# Shaping a nanobody against tagatose-bisphosphate aldolase

Target, tagatose-bisphosphate aldolase from Bacillota: MKRENDGERTMWKWFRKKRITDGEIELILSGTSKDPDPEGWGNTFLYDILELKTGKIIGRCDLRLGNTKTLYIGGNIGYTVYVPYRGKHTAAKACKLLFDVARGFGVKQLIITCNPDNLASYRTCELAGCTLKEIVPVPLDHELYLQGDRYKAIFIKNLVESTD

Starting nanobody, numbered sequentially along the chain: QVKLQESGGGLVQPGESLTLSCAVSVRSFRIKVMGWYRQAPGKQREMVASILNNGSAFYLDSVKGRFTVSRDNTKNTVKLQMNSLKPEDTAIYYCNALTFRGSDGYDYWGQGTQVTVSS

Structure prediction before any mutation:
Amino acid sequence: MKRENDGERTMWKWFRKKRITDGEIELILSGTSKDPDPEGWGNTFLYDILELKTGKIIGRCDLRLGNTKTLYIGGNIGYTVYVPYRGKHTAAKACKLLFDVARGFGVKQLIITCNPDNLASYRTCELAGCTLKEIVPVPLDHELYLQGDRYKAIFIKNLVESTD
Amino acid sequence: QVKLQESGGGLVQPGESLTLSCAVSVRSFRIKVMGWYRQAPGKQREMVASILNNGSAFYLDSVKGRFTVSRDNTKNTVKLQMNSLKPEDTAIYYCNALTFRGSDGYDYWGQGTQVTVSS
Repeated sequence: MKRENDGERTMWKWFRKKRITDGEIELILSGTSKDPDPEGWGNTFLYDILELKTGKIIGRCDLRLGNTKTLYIGGNIGYTVYVPYRGKHTAAKACKLLFDVARGFGVKQLIITCNPDNLASYRTCELAGCTLKEIVPVPLDHELYLQGDRYKAIFIKNLVESTD
Repeated sequence: QVKLQESGGGLVQPGESLTLSCAVSVRSFRIKVMGWYRQAPGKQREMVASILNNGSAFYLDSVKGRFTVSRDNTKNTVKLQMNSLKPEDTAIYYCNALTFRGSDGYDYWGQGTQVTVSS
């Protein structure tokens, strides 16, 4: 057993046993990783999105645990819904399920990002209950700048809500 | 852009082995996850194996111990060693690569390679 990762491996095995579903979709764990760069992409949990009525895999999503400058621009959540299955708010539903997973890790806040002109992703963030915090330039040394992104809308989801 | 090309499929007898290979045309830090999915006639596509850039691998339960996924970051290739093949492994096998641009994910798929295990 790898000593430095024993706690992380035990925790993800515990979450693997739990069904992650809202009754319409289910998230099936399909990968985990840790970015070796301490300022990088953090610990990632990757899921296939299963549509329960049809038994089809209709997309993928992930949760990236960490609080780095890389993640502020890149987000704590990733998602994609395959083209034939779009238009059912599936990405927002997947995000809400990932909020529950993140609460299980003790996470208090998540970042979700998109290019400001990506209206579908912008709407996904709104439907998931996120609040736009700001629109910022992508730093020159960020991986996404090299891929051609210049601005990101930064959405915040607070996972610990106060009644007061 | 990401382009994927599978090779190594074919017809084999039960108990035999095959190695699938996928060449990926991309700069390596943009690909977080590579892997193999399969789809048998009349069945849903399912994940067979995935491997992340740090080498962590995940497998479908029914192939654990028989299949091994590996990744060569220098050559940008992903391979699936398939041992002790069974008729139920018959399917089209698809190479997959997943990249993210912020929260927006992009899945890329090869055209697939047929694996047939006859009785």

All structures and binding outcomes here are computed predictions, not measurements.

## CDR3 and CDR2

Trial 1. In the binder's CDR3, F100 rests against target L46, D62, R64, G78 and Y79. What does F100K do?

Result: The modelled interface deteriorates sharply, and no reliable binding arrangement emerges. A flexible, charged lysine probably cannot replace the ring's broad surface, and may be repelled by target R64. The starting design remains the current lead.

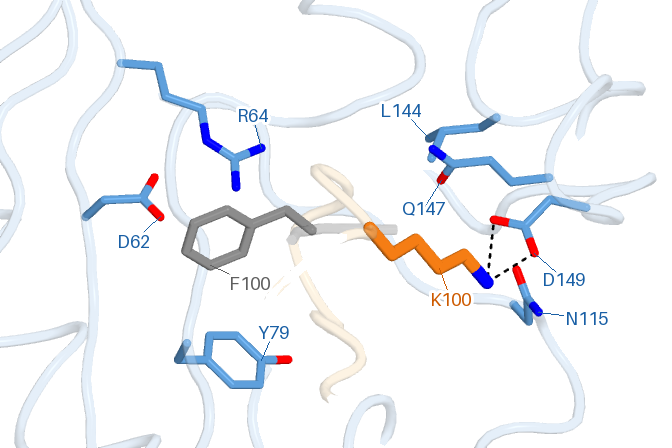
F100K near target D62, R64 and Y79, with the old side chain gray, the new one orange and target residues blue. The close-ups each come from a single predicted structure, whose polar contacts are dashed; some don't hold up in repeat predictions, and the text doesn't count them.

Trial 2. Binder N96 hydrogen-bonds to target R60, F100 lies beside target D62 and R64, and S103 bonds to the target backbone at G74, I77, Y79 and T113. How do N96Y, F100L and S103D fare together?

Result: The modelled interaction gets weaker, so the swaps are dropped. The binder shifts, Y96 only grazes target R60, and L100 keeps just R64. D103 gains a salt bridge to target K152 but retains only T113 among the serine's partners. Any of these changes could be responsible.

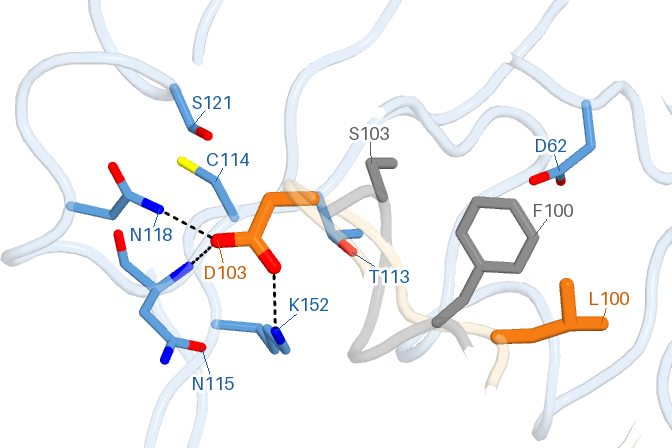
S103D and F100L with target D62, T113, N118 and K152.

Trial 3. Binder N53, in CDR2, has no steady contact with the target. What follows from N53D?

Result: The modelled interface improves greatly, and this variant becomes the current lead. D53 has no steady partner either, so contacts do not explain the gain. An effect on loop shape or overall charge is possible.

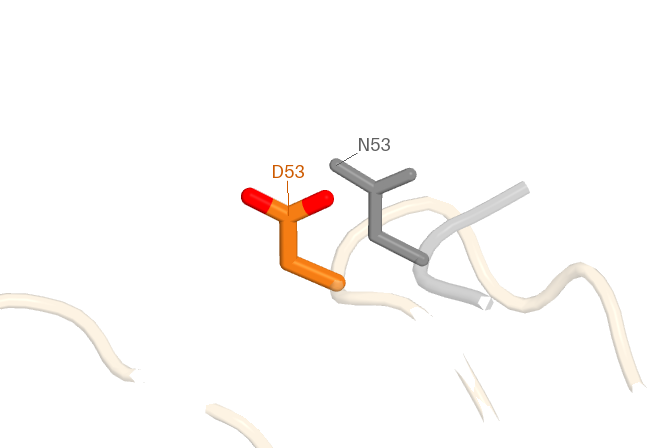
N53D, with no target residue close enough to draw.

Trial 4. Binder N54 brushes target S33 and K34, and L98 leans on target R60. Binder R101 forms a salt bridge with target D149 and hydrogen bonds with Q147 and K152. What happens with N54G, L98V and R101F?

Result: A much weaker modelled interaction leaves the current lead in place. G54 loses contact, the shorter V98 hardly reaches target R60, and F101 moves to target L46, D62 and R64 as the binder shifts. Losing the charge pair plausibly contributes, though it is not tested alone.

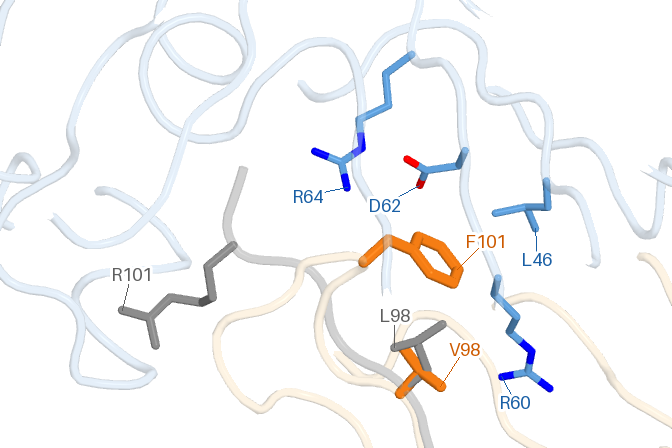
R101F and L98V near target L46, R60, D62 and R64, with the old binder overlaid on the new pose.

## CDR1 and the middle of CDR3

Trial 5. In the current lead, F29 of CDR1 sits against target Q147. Does F29L change anything?

Result: The modelled interface is essentially unchanged, and F29 stays. The leucine makes no steady contact, but binder R30 now lies against target Q147, which may compensate.

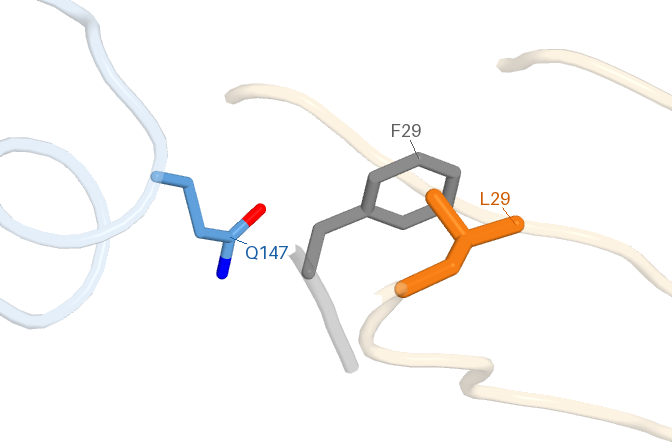
F29L beside target Q147.

Trial 6. Binder R101 pairs with target D149, D104 hydrogen-bonds to target N118 and S121, and G105 bonds through its backbone to target Y79 and T80. What comes of R101P, D104E and G105D?

Result: The modelled interface deteriorates severely, and none is kept. P101 loses the salt bridge, while E104 preserves the aspartate's partners and adds one to target K152. D105 pairs with target R64 but sits near the like-charged D62. Binder F100 also loses target G78 and Y79, suggesting that the new charge pairs cannot offset a disturbed loop.

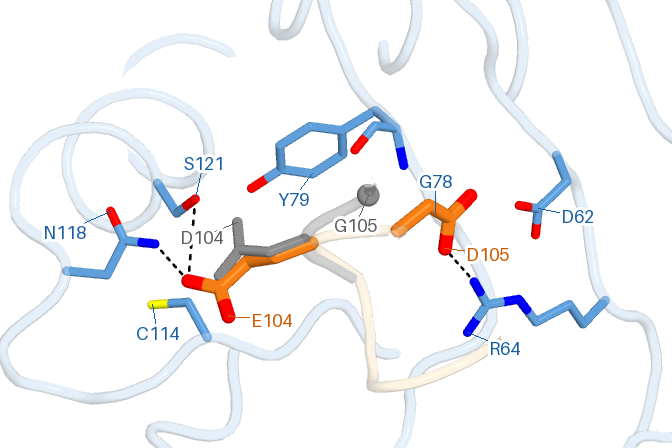
D104E and G105D among target D62, R64, Y79, N118 and S121.

Trial 7. Binder S28 skims target L146 and Q147, V33 touches target L46, and S103 bonds to the target backbone at I77, Y79 and T113. How does the design respond to S28N, V33A and S103A?

Result: The modelled interaction weakens, and the current lead stands. N28 settles against target L146, but A33 scarcely reaches L46. A103 has no hydroxyl and keeps only a backbone bond to target T113 and contact with Y79. Trimming either V33 or S103 could account for the loss.

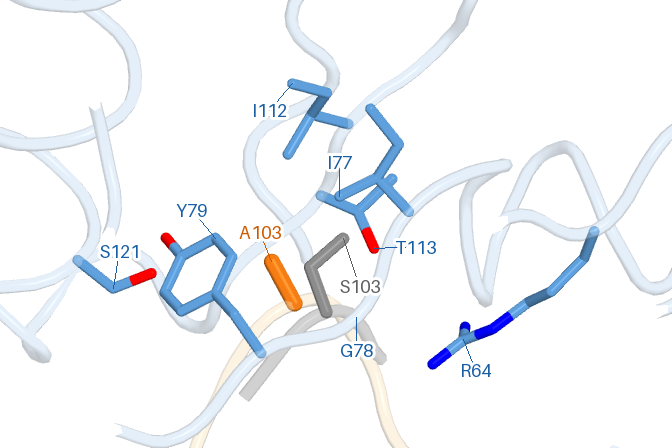
S103A with target I77, Y79, I112 and T113.

Trial 8. Binder A57, in CDR2, has no steady partner. D104 bonds to target N118 and S121, while D107 forms a salt bridge with target R60 and touches Y82. What is the effect of A57P, D104F and D107G?

Result: The modelled interaction gets stronger, and all three enter the current lead. P57 stays clear of the target, F104 lies against target Y79, and G107 only brushes T80 and Y82. Elsewhere, binder K32, Y37 and N54 gain contacts with target W41, I57 and S33, respectively. The aspartates' polar bonds appear dispensable here. Proline and glycine may adjust the backbone, but no single swap can be credited.

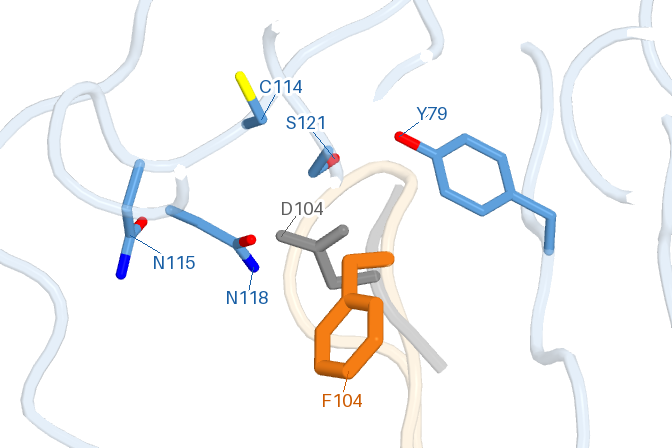
D104F near target Y79, N118 and S121.

## CDR2 and its neighboring loops

Trial 9. Binder F58 covers target L29, S30 and G31. F100 now touches target W41, D62 and R64, and S103 bonds to the target backbone at G74, I77, Y79 and T113. Where do F58Y, F100L and S103D take the design?

Result: The modelled interface deteriorates markedly, so the variant is set aside. Y58 loses target L29, L100 loses D62, and D103 trades the serine's partners for others, including N118 and K152. The binder shifts, as in trial 2, which casts suspicion on the shared F100L and S103D without separating them.

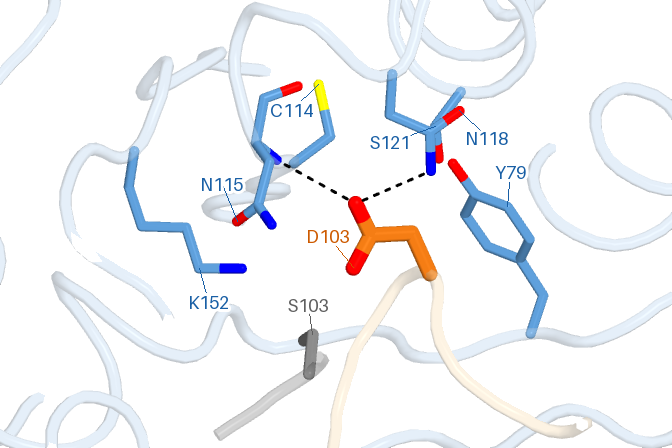
S103D near target Y79, N118 and K152, with the old binder overlaid on the new pose.

Trial 10. Binder S28 grazes target Q147, L52 touches target S33 and L46, and T99 has no steady contact. What do S28N, L52H and T99Y bring?

Result: The modelled interface improves, and the current lead takes all three. H52 keeps the leucine's partners and adds target G31 and T32, while N28 and Y99 remain marginal or out of contact. Binder Y37 gains a hydrogen bond to target R60, and F100 exchanges target W41 for G78. A flat, polar histidine may suit this strand of small residues, though its contribution is not isolated.

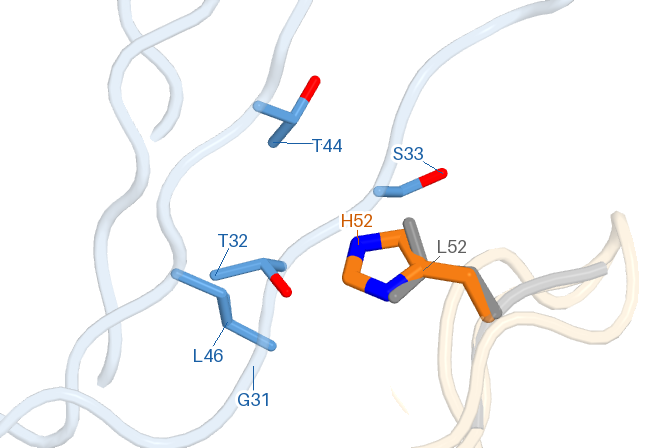
L52H against target G31, T32, S33 and L46.

Trial 11. Binder N28 makes only glancing contact with target Q147. How does N28L compare?

Result: The modelled interaction holds about level, so N28 is retained. L28 has no steady partner, and binder R30 and S103 lose backbone bonds to target Q147 and G74, respectively. This peripheral position seems to care little about polarity.

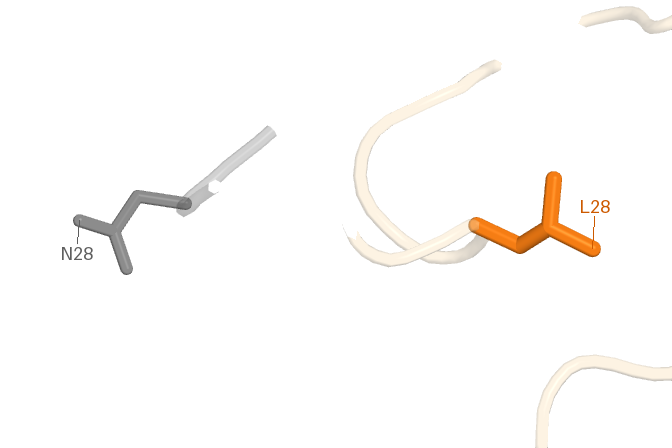
N28L, with the old binder overlaid on the new pose and no target residue near enough to draw.

Trial 12. Binder N54 hydrogen-bonds to target S33 and K34, R101 engages target Q147, D149 and K152, and Y106 skims target T80. What happens with N54D, R101L and Y106A?

Result: The modelled interaction gets far weaker, and the swaps are discarded. None of the new residues holds a steady contact, and binder H52, S56 and F58 lose contacts too. Leucine cannot pair with target D149, and aspartate lacks the amide that can donate a bond to the K34 backbone. Either loss may matter.

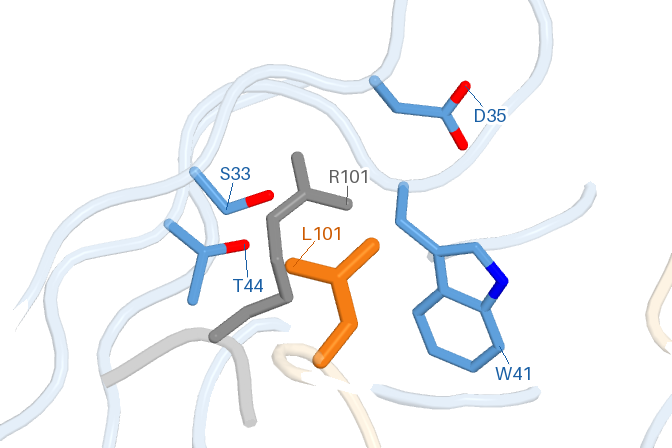
R101L with target S33, D35, W41 and T44, the old binder overlaid on the new pose.

## CDR3 and the flanking contacts

Trial 13. Binder F104 now rests against target N118. What does F104D, a return to the starting residue, do?

Result: There is no appreciable change in the modelled interface, and F104 stays. D104 recovers its hydrogen bonds to target N118 and S121, which seem worth about as much as the ring's contact. This hints that trial 8 owed more to its other swaps.

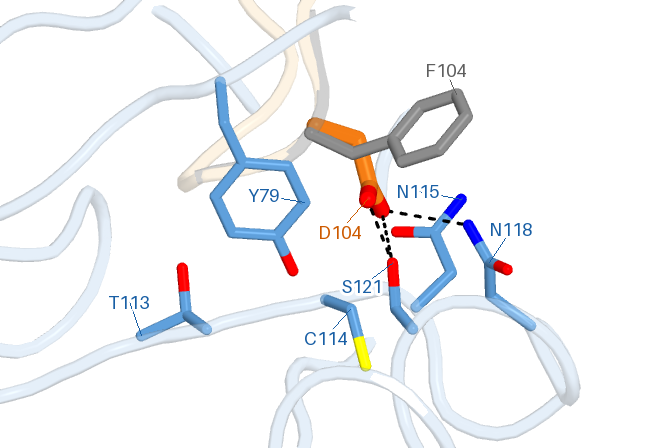
F104D beside target N118 and S121.

Trial 14. Binder L98 touches target L46 and R60, F100 covers target D62, R64, G78 and Y79, and S103 bonds to the target backbone around I77 and T113. How do L98I, F100P and S103A fare?

Result: The modelled interface deteriorates drastically, with no dependable placement of the binder, and the current lead is kept. Removing the ring and the hydroxyl while constraining the backbone probably disrupts CDR3, but the blame cannot be divided.

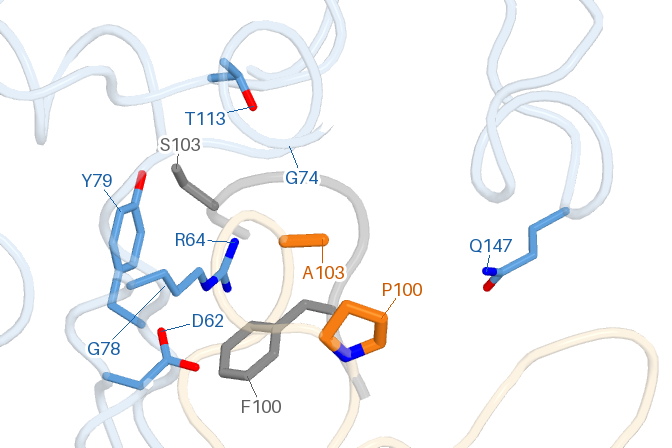
S103A and F100P overlaid on the earlier design's pose, near target D62, R64, Y79 and T113.

Trial 15. Binder N96 hydrogen-bonds to target R60 and Y82. What difference does N96Q make?

Result: Hardly any shows in the modelled interaction, so N96 remains. Q96 keeps both partners, suggesting that the site accommodates an amide of either length.

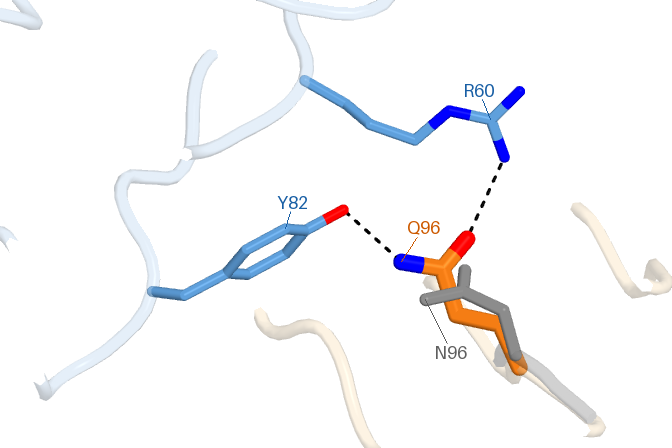
N96Q with target R60 and Y82.

Trial 16. Binder R30 forms a salt bridge with target E143 and a backbone bond to Q147. F58 spans target L29 to T32, and F104 touches target N118. What follows from R30K, F58P and F104W?

Result: The modelled interaction becomes much weaker, and nothing is carried forward. K30 only brushes its former partners, P58 keeps just target G31, and binder H52 loses much of its contact. W104 spreads over target Y79, N118, A120 and S121, but this apparently cannot make up for the losses in CDR1 and CDR2.

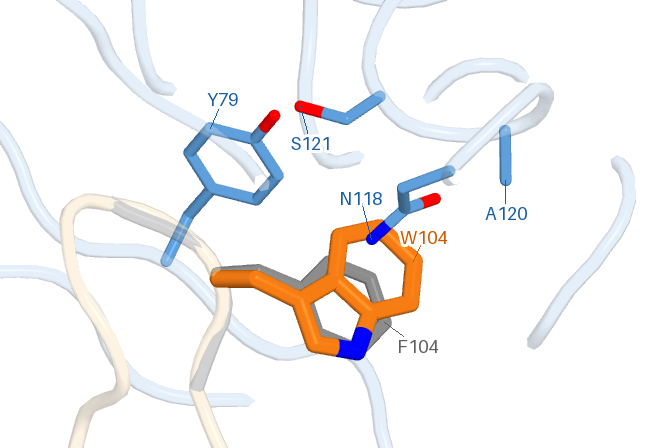
F104W among target Y79, N118, A120 and S121.

Trial 17. Binder Y108, at the base of CDR3, lightly touches target Y82. What is the effect of Y108H?

Result: The modelled interface stays much the same, and Y108 is kept. H108 makes equally faint contact, so probably neither ring contributes much.

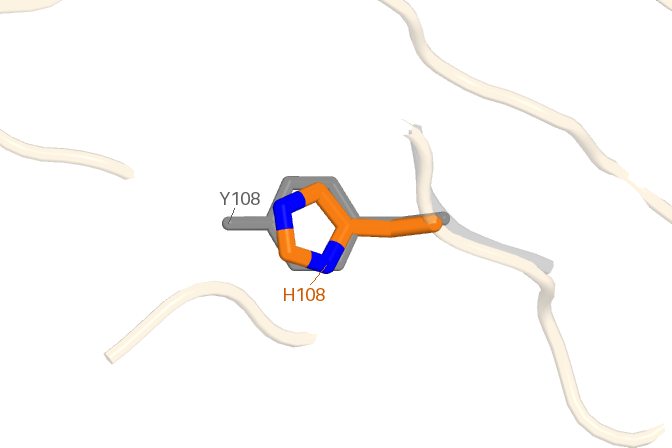
Y108H, with no target residue close enough to draw.

Trial 18. Binder S103 nestles against target Y79, I112 and T113, bonding to the backbone at G74, I77, Y79 and T113. What does S103I do?

Result: The modelled interface deteriorates steeply, and no trustworthy complex is predicted, so S103 stays. Isoleucine is probably too bulky for this niche and cannot supply the hydroxyl's bonds.

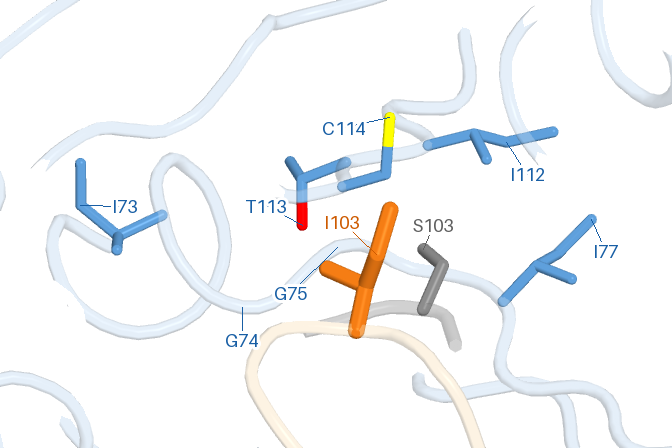
S103I overlaid on the earlier design's pose, near target G74, I77, I112 and T113.

## What the target wants from a binder

The best design comes from trial 10 and carries S28N, L52H, N53D, A57P, T99Y, D104F and D107G. Its modelled interaction is far stronger than the starting design's, and its interface is predicted with confidence.

Final nanobody: QVKLQESGGGLVQPGESLTLSCAVSVRNFRIKVMGWYRQAPGKQREMVASIHDNGSPFYLDSVKGRFTVSRDNTKNTVKLQMNSLKPEDTAIYYCNALYFRGSFGYGYWGQGTQVTVSS

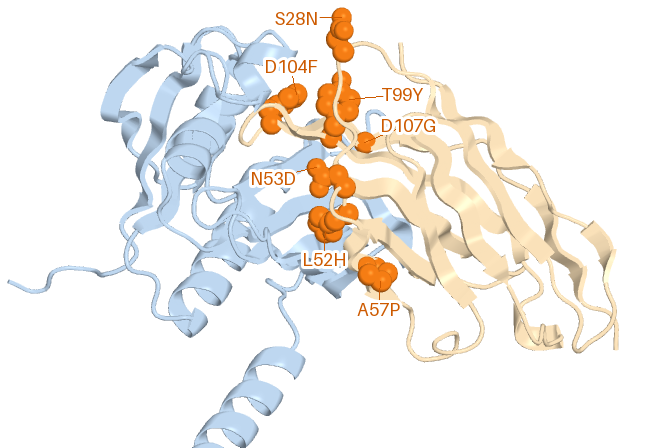
The final complex, with the target pale blue, the binder pale orange and side chains changed from the start as orange spheres.

The predictions favor a CDR3 built around F100, an aromatic ring beside target D62, R64, G78 and Y79, and S103, a small hydroxyl-bearing residue bonded to the target backbone. Every variant replacing either fares worse, and single swaps implicate each directly. Binder R101, reaching target D149 with its positive charge, also looks important, although it is only changed alongside other residues.

In CDR2, the predictions favor D53, the only gain traced to a single swap, despite its lack of direct contact. With less certainty, they favor the rings of binder H52 and F58 along target L29 to S33, and the amide of binder N54 beside target S33 and K34.

Binder position 96 accepts either amide, 104 accepts aspartate or phenylalanine, and 28, 29 and 108 tolerate the swaps tried alone. The models argue against lysine at 100, bulk at 103, and giving up the contacts of F100, R101 or S103 for new salt bridges or extra packing nearby.